Researcher: The target is the methyltransferase tdiE from Hypocreomycetidae.

Target sequence: MAGSFEDYDAFISKAYKALEPEGWFEMQDIVLPYKSDDGTLHADLELAKLGHYFCEASKILGRSVEAPRHYKSMMQKAGFINIVERHFKWPLNEWAKDPYYKEIGAWSFANLDGGLEGLTLALFTRGMKWTKEETMTFCAEVRKHLRDPRIHAYLPVIEFTT

Starting minibinder: SRERREKLLRKIQKAQEELAEKVGPENLDDFNLNLALGNIIRMRRRGKPVSLYQLVFIDGKTYELHVDFDDDN

Backbone model:
């Protein structure tokens, strides 16, 4: 597959040339695996394993899980200065009490729960050689975890802004 | 604001559906994987709406999901 680094370099360089002095540019990306800060996302839970399997599957598809670590240098190479790095924790369901993060959690839940088979079938059967039956059984357990508000799971996100 | 985020989400979903039709049904699994694992790029040129991009990599080709929207501040 085409290397994602080269495509990002080309895009970032094009974006730099298109921006005007008072413009801004921001790259935001996920940082797998899923985590929790209080141990409620136990490593033996299928939801925890899913996050790690997505990491492994990304490598098999030729997408670097380390690409976010290189975004800052790519932006500097293109000519950007004053790059600010920020980190966010996006809940996977509505377990958070803060209304802003609760809304993010609702979106995260809908996306992952609604698309779980589509995401996992392609990755697990082709990339990790799972059977369809194994994948569906795994997804059923993940869905139980996604519906459990006692599991304070989040998706780490990194952001670079000029 | 919550209302502006919901409007933006609907615009993104429409753009995703349109791009999904372009890449074709045989590529939908890879398309959905790219969306789930992909980055979000935002930029703003002076006096222009905010541009949101996501790069999608399928079968050696790169596609750009692109949405313009009014900023909230």
């Amino acid at each position: 597959m085409a290397g994602s680094f080269e495509d990002y370099d080309a895009f970032i360089s094009k974006a730099y040339k298109a921006l005007e002095p008072e413009g801004w540019f921001e790259m935001q990306d996920i940082v797998l695996p899923y985590k929790s800060d209080d141990g409620t996302l136990h490593a033996d839970l299928e939801l925890a394993k899913l996050g790690h399997y997505f990491c492994e599957a990304s490598k098999i598809l030729g997408r670097s899980v380390e690409a976010p670590r290189h975004y800052k240098s790519m932006m500097q190479k293109a000519g950007f200065i004053n790059i600010v790095e920020r980190h966010f924790k996006w809940p996977l369901n509505e377990w958070a009490k803060d209304p802003y993060y609760k809304e993010i959690g609702a979106w995260s839940f809908a996306n992952l729960d609604g698309g779980l088979e589509g995401l996992t079938l392609a990755l697990f059967t082709r990339g990790m050689k799972w059977t369809k039956e194994e994948t569906m059984t795994f997804c059923a357990e993940v869905r139980k975890h996604l519906r459990d508000p006692r599991i304070h799971a989040y998706l780490p996100v990194i952001e670079f802004t000029t | 604001s919550r209302e502006r985020r919901e409007k933006l989400l609907r615009k993104i979903q429409k753009a995703q559906e349109e791009l999904a039709e372009k890449v074709g049904p045989e590529n939908l699994d890879d398309f959905n994987l790219n969306l789930a694992l992909g980055n979000i790029i935002r930029m703003r040129r002076r006096g222009k709406p905010v541009s949101l991009y996501q790069l999608v990599f399928i079968d050696g080709k790169t596609y750009e999901l692109h949405v313009d929207f009014d900023d909230d501040n």

Modeller: All structures and binding effects here are computed predictions that experiments would have to confirm.

Researcher: Does R2→F make this a weaker binder?

Modeller: No, it is predicted to be equivalent, so R2 stays. The first helix loses its salt bridge from R2 to target E103, and phenylalanine finds no steady partner. That charge pair appears dispensable.

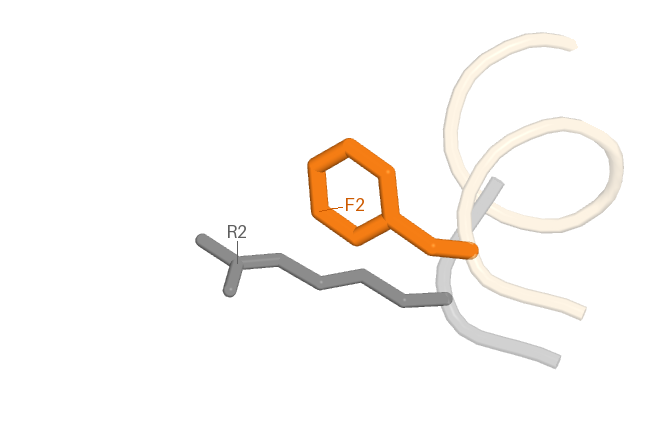
R2→F with the old binder overlaid on the new pose: old side chains are gray, new ones orange and target residues blue, though none is near enough to draw here. Here and below, any dashes link polar atoms that lie close in one sampled model; a bond that most other predictions lack is treated as absent in the text.

Researcher: What's the likely effect of R44→K?

Modeller: Likely a gain, making this the running best. Either residue in the first strand lies against target W24 and pairs with its backbone, so local contacts don't explain it. Elsewhere, binder L37 reaches target F54 and binder N39 hydrogen-bonds to target Y71, while binder R45 leaves target L19.

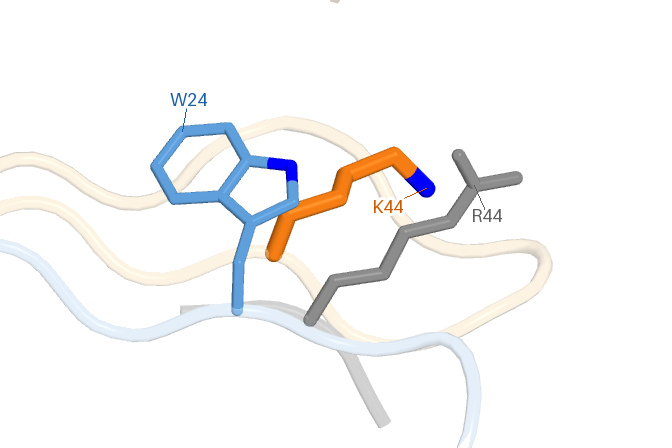
R44→K beside target W24.

Researcher: Is R42→H stronger, weaker or unchanged?

Modeller: Far weaker in the prediction, so R42 stays. This first-strand arginine rests on target W24, hydrogen-bonds to Q28, and holds E26 through both backbone pairing and a salt bridge. With histidine, no reliable pose emerges; it probably lacks the necessary reach and charge.

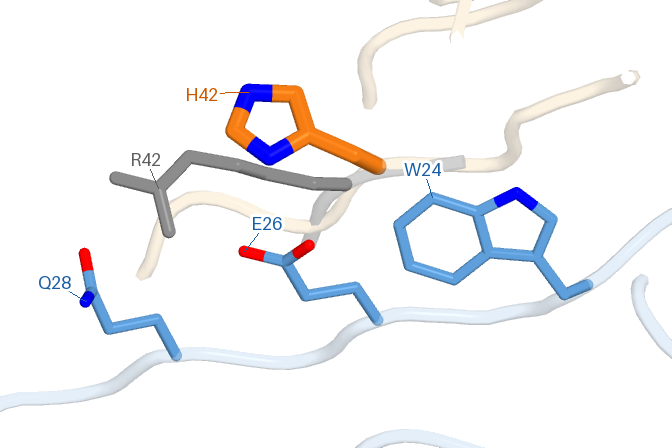
R42→H with target W24, E26 and Q28.

Researcher: Is E64→D tolerated without loss of affinity?

Modeller: No, predicted affinity drops, and E64 is kept. From the third strand, glutamate leans on target F11. Aspartate has the same charge but no lasting contact, presumably because it is a carbon shorter.

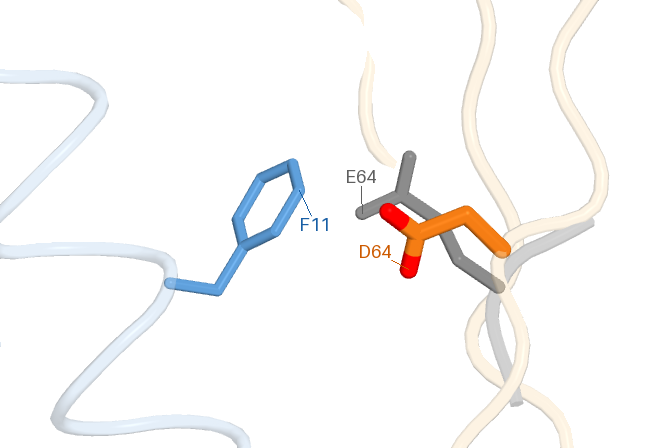
E64→D near target F11.

Researcher: Would N32→I weaken binding?

Modeller: It is predicted to strengthen it, and becomes the running best. Asparagine in the second helix only grazes target L119. Isoleucine settles against it, plausibly burying more nonpolar surface.

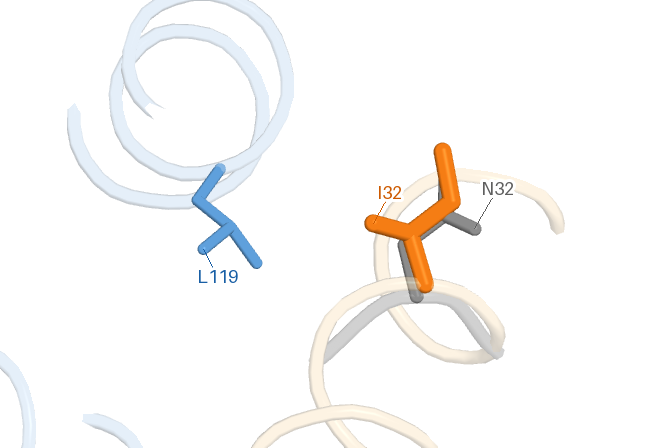
N32→I beside target L119.

Researcher: What should I expect from L33→I?

Modeller: Likely no real change, so L33 stays. Both side chains sit against target A122 and L123. Isoleucine trades target L61 for R63 and L119, while binder L37 leaves target S58. This patch seems to accept either hydrophobic shape.

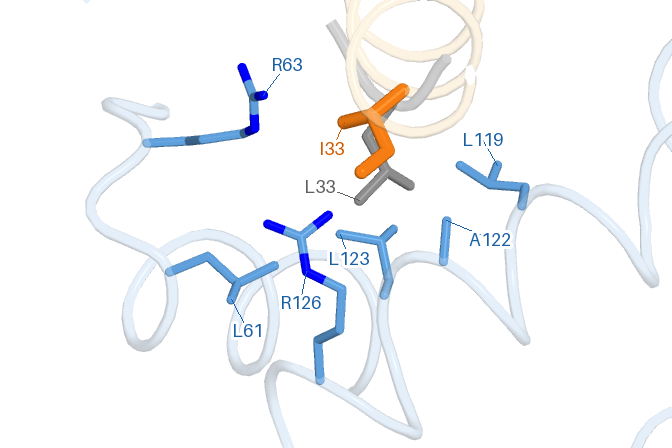
L33→I among target L61, R63, L119, A122, L123 and R126.

Researcher: How would you classify D29→G + L37→V + V50→I + V56→W?

Modeller: As a much weaker predicted binder, and none is kept. In the second helix, glycine loosens the contact with target A122, and valine gives up leucine's snug fit against target F54, A57 and S58. In the second strand, isoleucine still meets target W24, while tryptophan finds no steady partner. Binder N39 also loses target Y71. Poorer helix packing may be responsible, but no mutation is isolated.

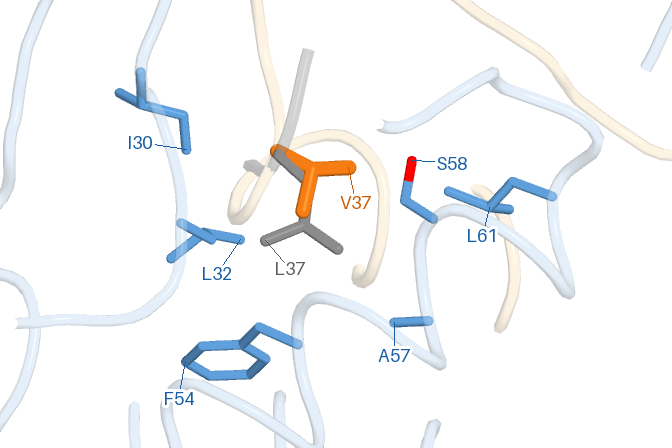
L37→V with target I30, L32, F54, A57, S58 and L61.

Researcher: Does affinity survive R5→A + D30→E + I40→R + L55→K?

Modeller: No, computed affinity falls sharply, and the running best stands. Binder position 5 loses target W107, and position 30 exchanges its salt bridge with target R126 for contact with L61. Position 40 keeps its backbone bond to target Q28. Lysine at 55 retains target Y8 but loses F11. Several of these could contribute.

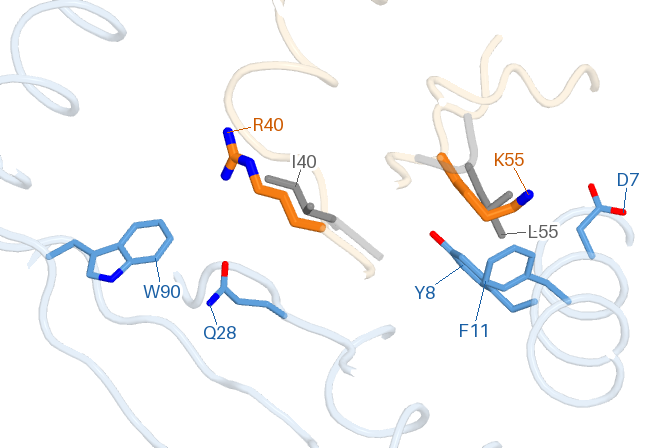
L55→K and I40→R with target D7, Y8, F11, Q28 and W90.

Researcher: Does F57→Y make it a weaker binder?

Modeller: No, the two are modelled as equivalent, and F57 stays. Either ring, on the second strand, lies against target S4. Tyrosine also reaches G3, but its hydroxyl gains no hydrogen bond to the target.

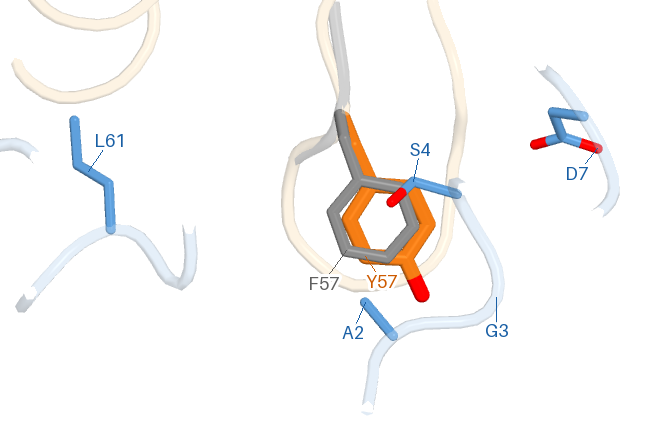
F57→Y near target A2, G3, S4, D7 and L61.

Researcher: What's the likely effect of N39→P?

Modeller: Likely a gain, giving a new running best. This loop residue leads into the first strand. Proline gives up hydrogen bonds to target Y8 and Y71, but still nestles against them and target D29, and adds M27. Its nonpolar ring may suit this aromatic pocket while stiffening the loop.

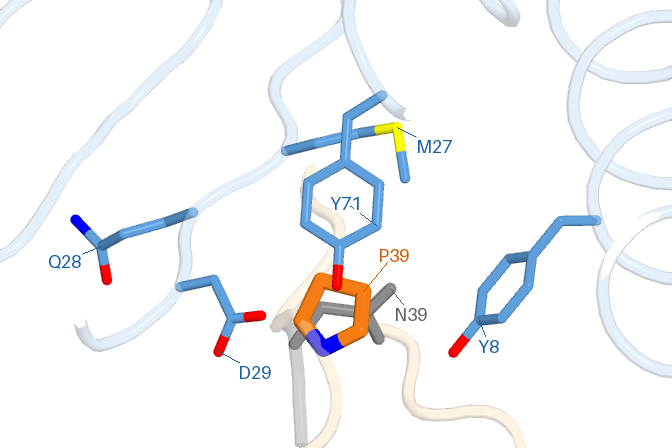
N39→P among target Y8, M27, Q28, D29 and Y71.

Researcher: Is L8→I stronger, weaker or unchanged?

Modeller: Essentially unchanged by prediction, so L8 stays. Isoleucine in the first helix reaches target W107, which leucine does not steadily touch. Binder P39 meanwhile loses target M27, so the shifts may cancel.

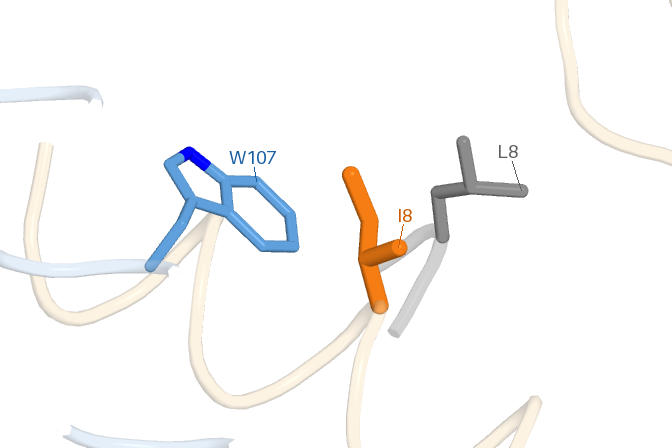
L8→I beside target W107.

Researcher: Is L55→D tolerated?

Modeller: No, predicted affinity is lost, and L55 remains. Leucine on the second strand fits against target Y8 and F11. Aspartate keeps F11, but replaces the packing on Y8 with a hydrogen bond involving backbone. A charge probably sits poorly among these rings.

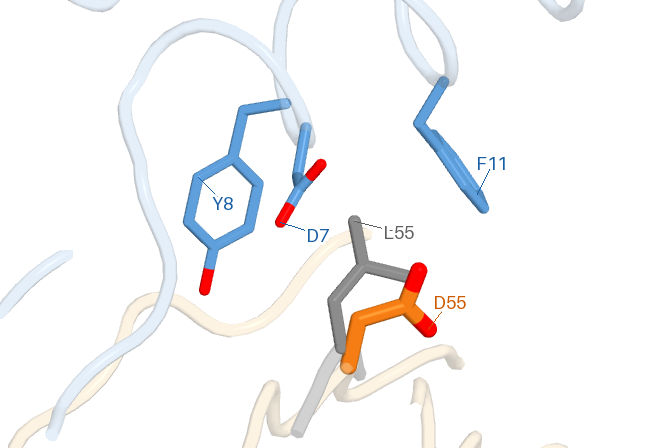
L55→D with target D7, Y8 and F11.

Researcher: Would K7→R + I32→E + G38→N + R46→K weaken binding?

Modeller: The set is predicted to strengthen it, and all four enter the running best. Binder position 7 has no steady contact either way. Glutamate at 32 only skims target L119, where isoleucine fits against G118, L119 and A122. Asparagine at 38 brushes target Y8, D29 and R63, and lysine at 46 drops the salt bridge to target E22. Although binder T62 regains target D7, the contacts don't explain the gain, and no single mutation can be credited.

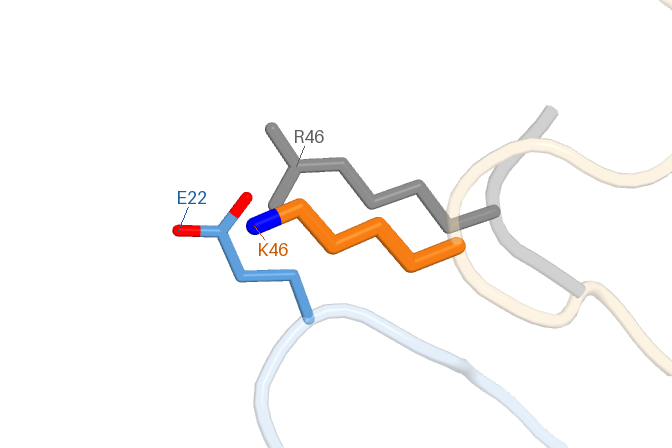
R46→K near target E22.

Researcher: What would P39→N do now?

Modeller: Likely cause a large loss, so proline stays. Asparagine recovers the hydrogen bond to target Y8, but not to Y71, and loses M27. Proline is thus favored in both backgrounds.

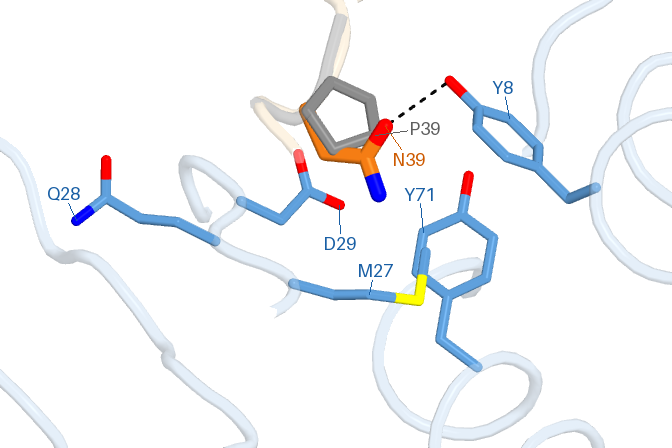
P39→N among target Y8, M27, Q28, D29 and Y71.

Researcher: Where does N38→D fall: stronger, weaker or unchanged?

Modeller: Weaker, as modelled, so N38 stays. Aspartate in this loop forms a salt bridge with target R63, which asparagine barely reaches. The cost of shedding water or approaching target D29 may outweigh it, but the contacts don't settle that.

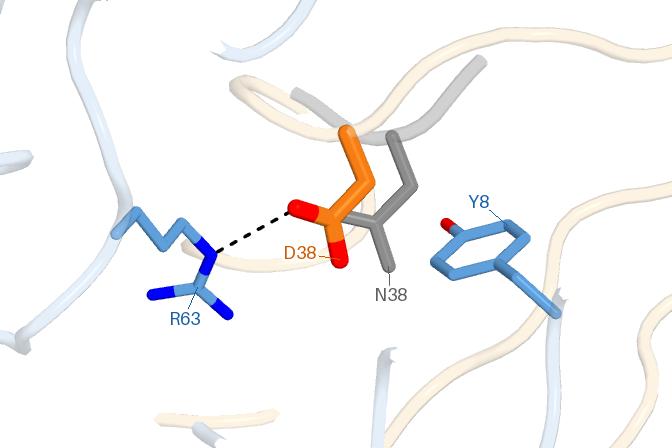
N38→D near target Y8 and R63.

Researcher: Is N38→G + M43→V + K44→R + F57→E tolerated?

Modeller: No, predicted affinity drops steeply, and none is carried forward. Glycine only grazes target D29. Valine keeps target F25 but loses methionine's reach to A15 and L19, while arginine preserves the W24 contacts. Glutamate hydrogen-bonds to the backbone of target S4, but replaces a ring lying on S4, D7 and Y8 with a negative charge near D7. Lost packing and repulsion are plausible causes.

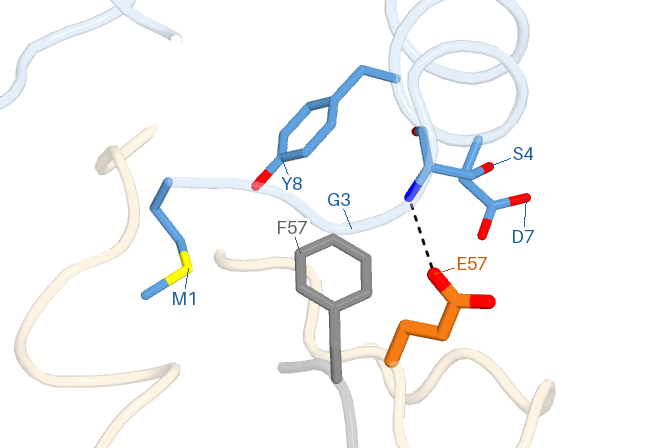
F57→E near target M1, G3, S4, D7 and Y8.

Researcher: Does K44→R alone weaken the binder?

Modeller: No, it is predicted to be equivalent, and K44 stays. The contacts with target W24 persist, and binder E64 picks up target F11. Lysine's earlier advantage seems to depend on background, and the previous mutant's loss probably involves its other mutations.

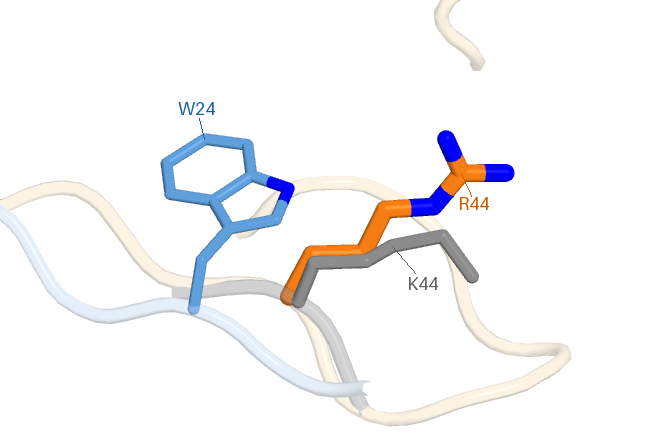
K44→R beside target W24.

Researcher: What's the likely effect of D71→F?

Modeller: Likely no real change, so D71 stays. Neither side chain steadily contacts the target from the binder's tail, leaving the added ring little to offer.

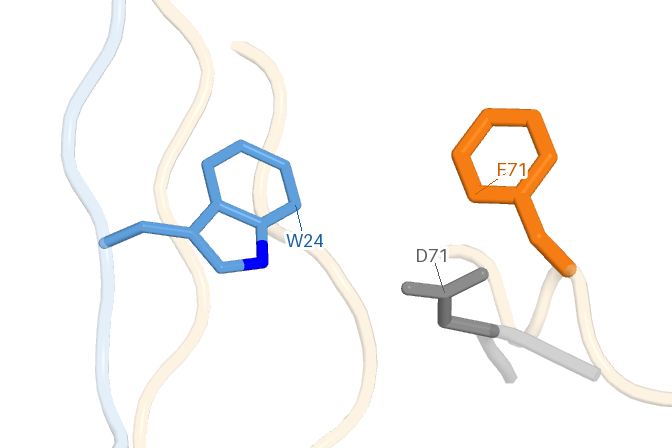
D71→F with target W24.

Researcher: Which design is best overall, and what does this target want?

Modeller: The best carries K7→R + N32→E + G38→N + N39→P + R44→K + R46→K. It has a confidently modelled interface and is predicted to bind far better than the start.

Final sequence: SRERRERLLRKIQKAQEELAEKVGPENLDDFELNLALNPIIRMKRKGKPVSLYQLVFIDGKTYELHVDFDDDN

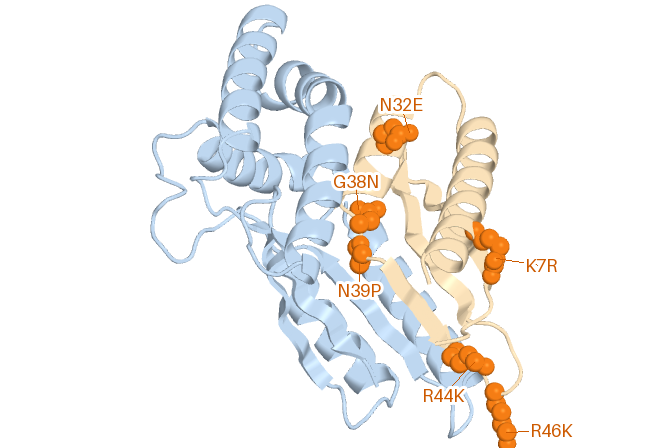
The final complex, with the target pale blue, the binder pale orange and side chains that differ from the start as orange spheres.

Modeller: The predictions favor a binder strand, positions 40 to 44, paired with the backbone of target W24, E26 and Q28. They favor proline at binder position 39 against target Y8 and Y71, and arginine at 42 for target E26. Position 44 takes lysine or arginine.

Binder I41, M43, Y53, L55 and F57 supply nonpolar cover for the target surface around Y8, F11 and F25, with tyrosine also acceptable at 57. Leucine or isoleucine at binder position 33 suits target L119, A122 and L123. Binder L37 and the salt bridge from binder D30 to target R126 seem worth keeping, though they change only in combined mutants.

The predictions disfavor histidine at binder position 42, asparagine at 39, and aspartate at 38, 55 or 64. Acid at 57, beside target D7, is also suspect. An added salt bridge or hydrogen bond does not by itself ensure better predicted binding.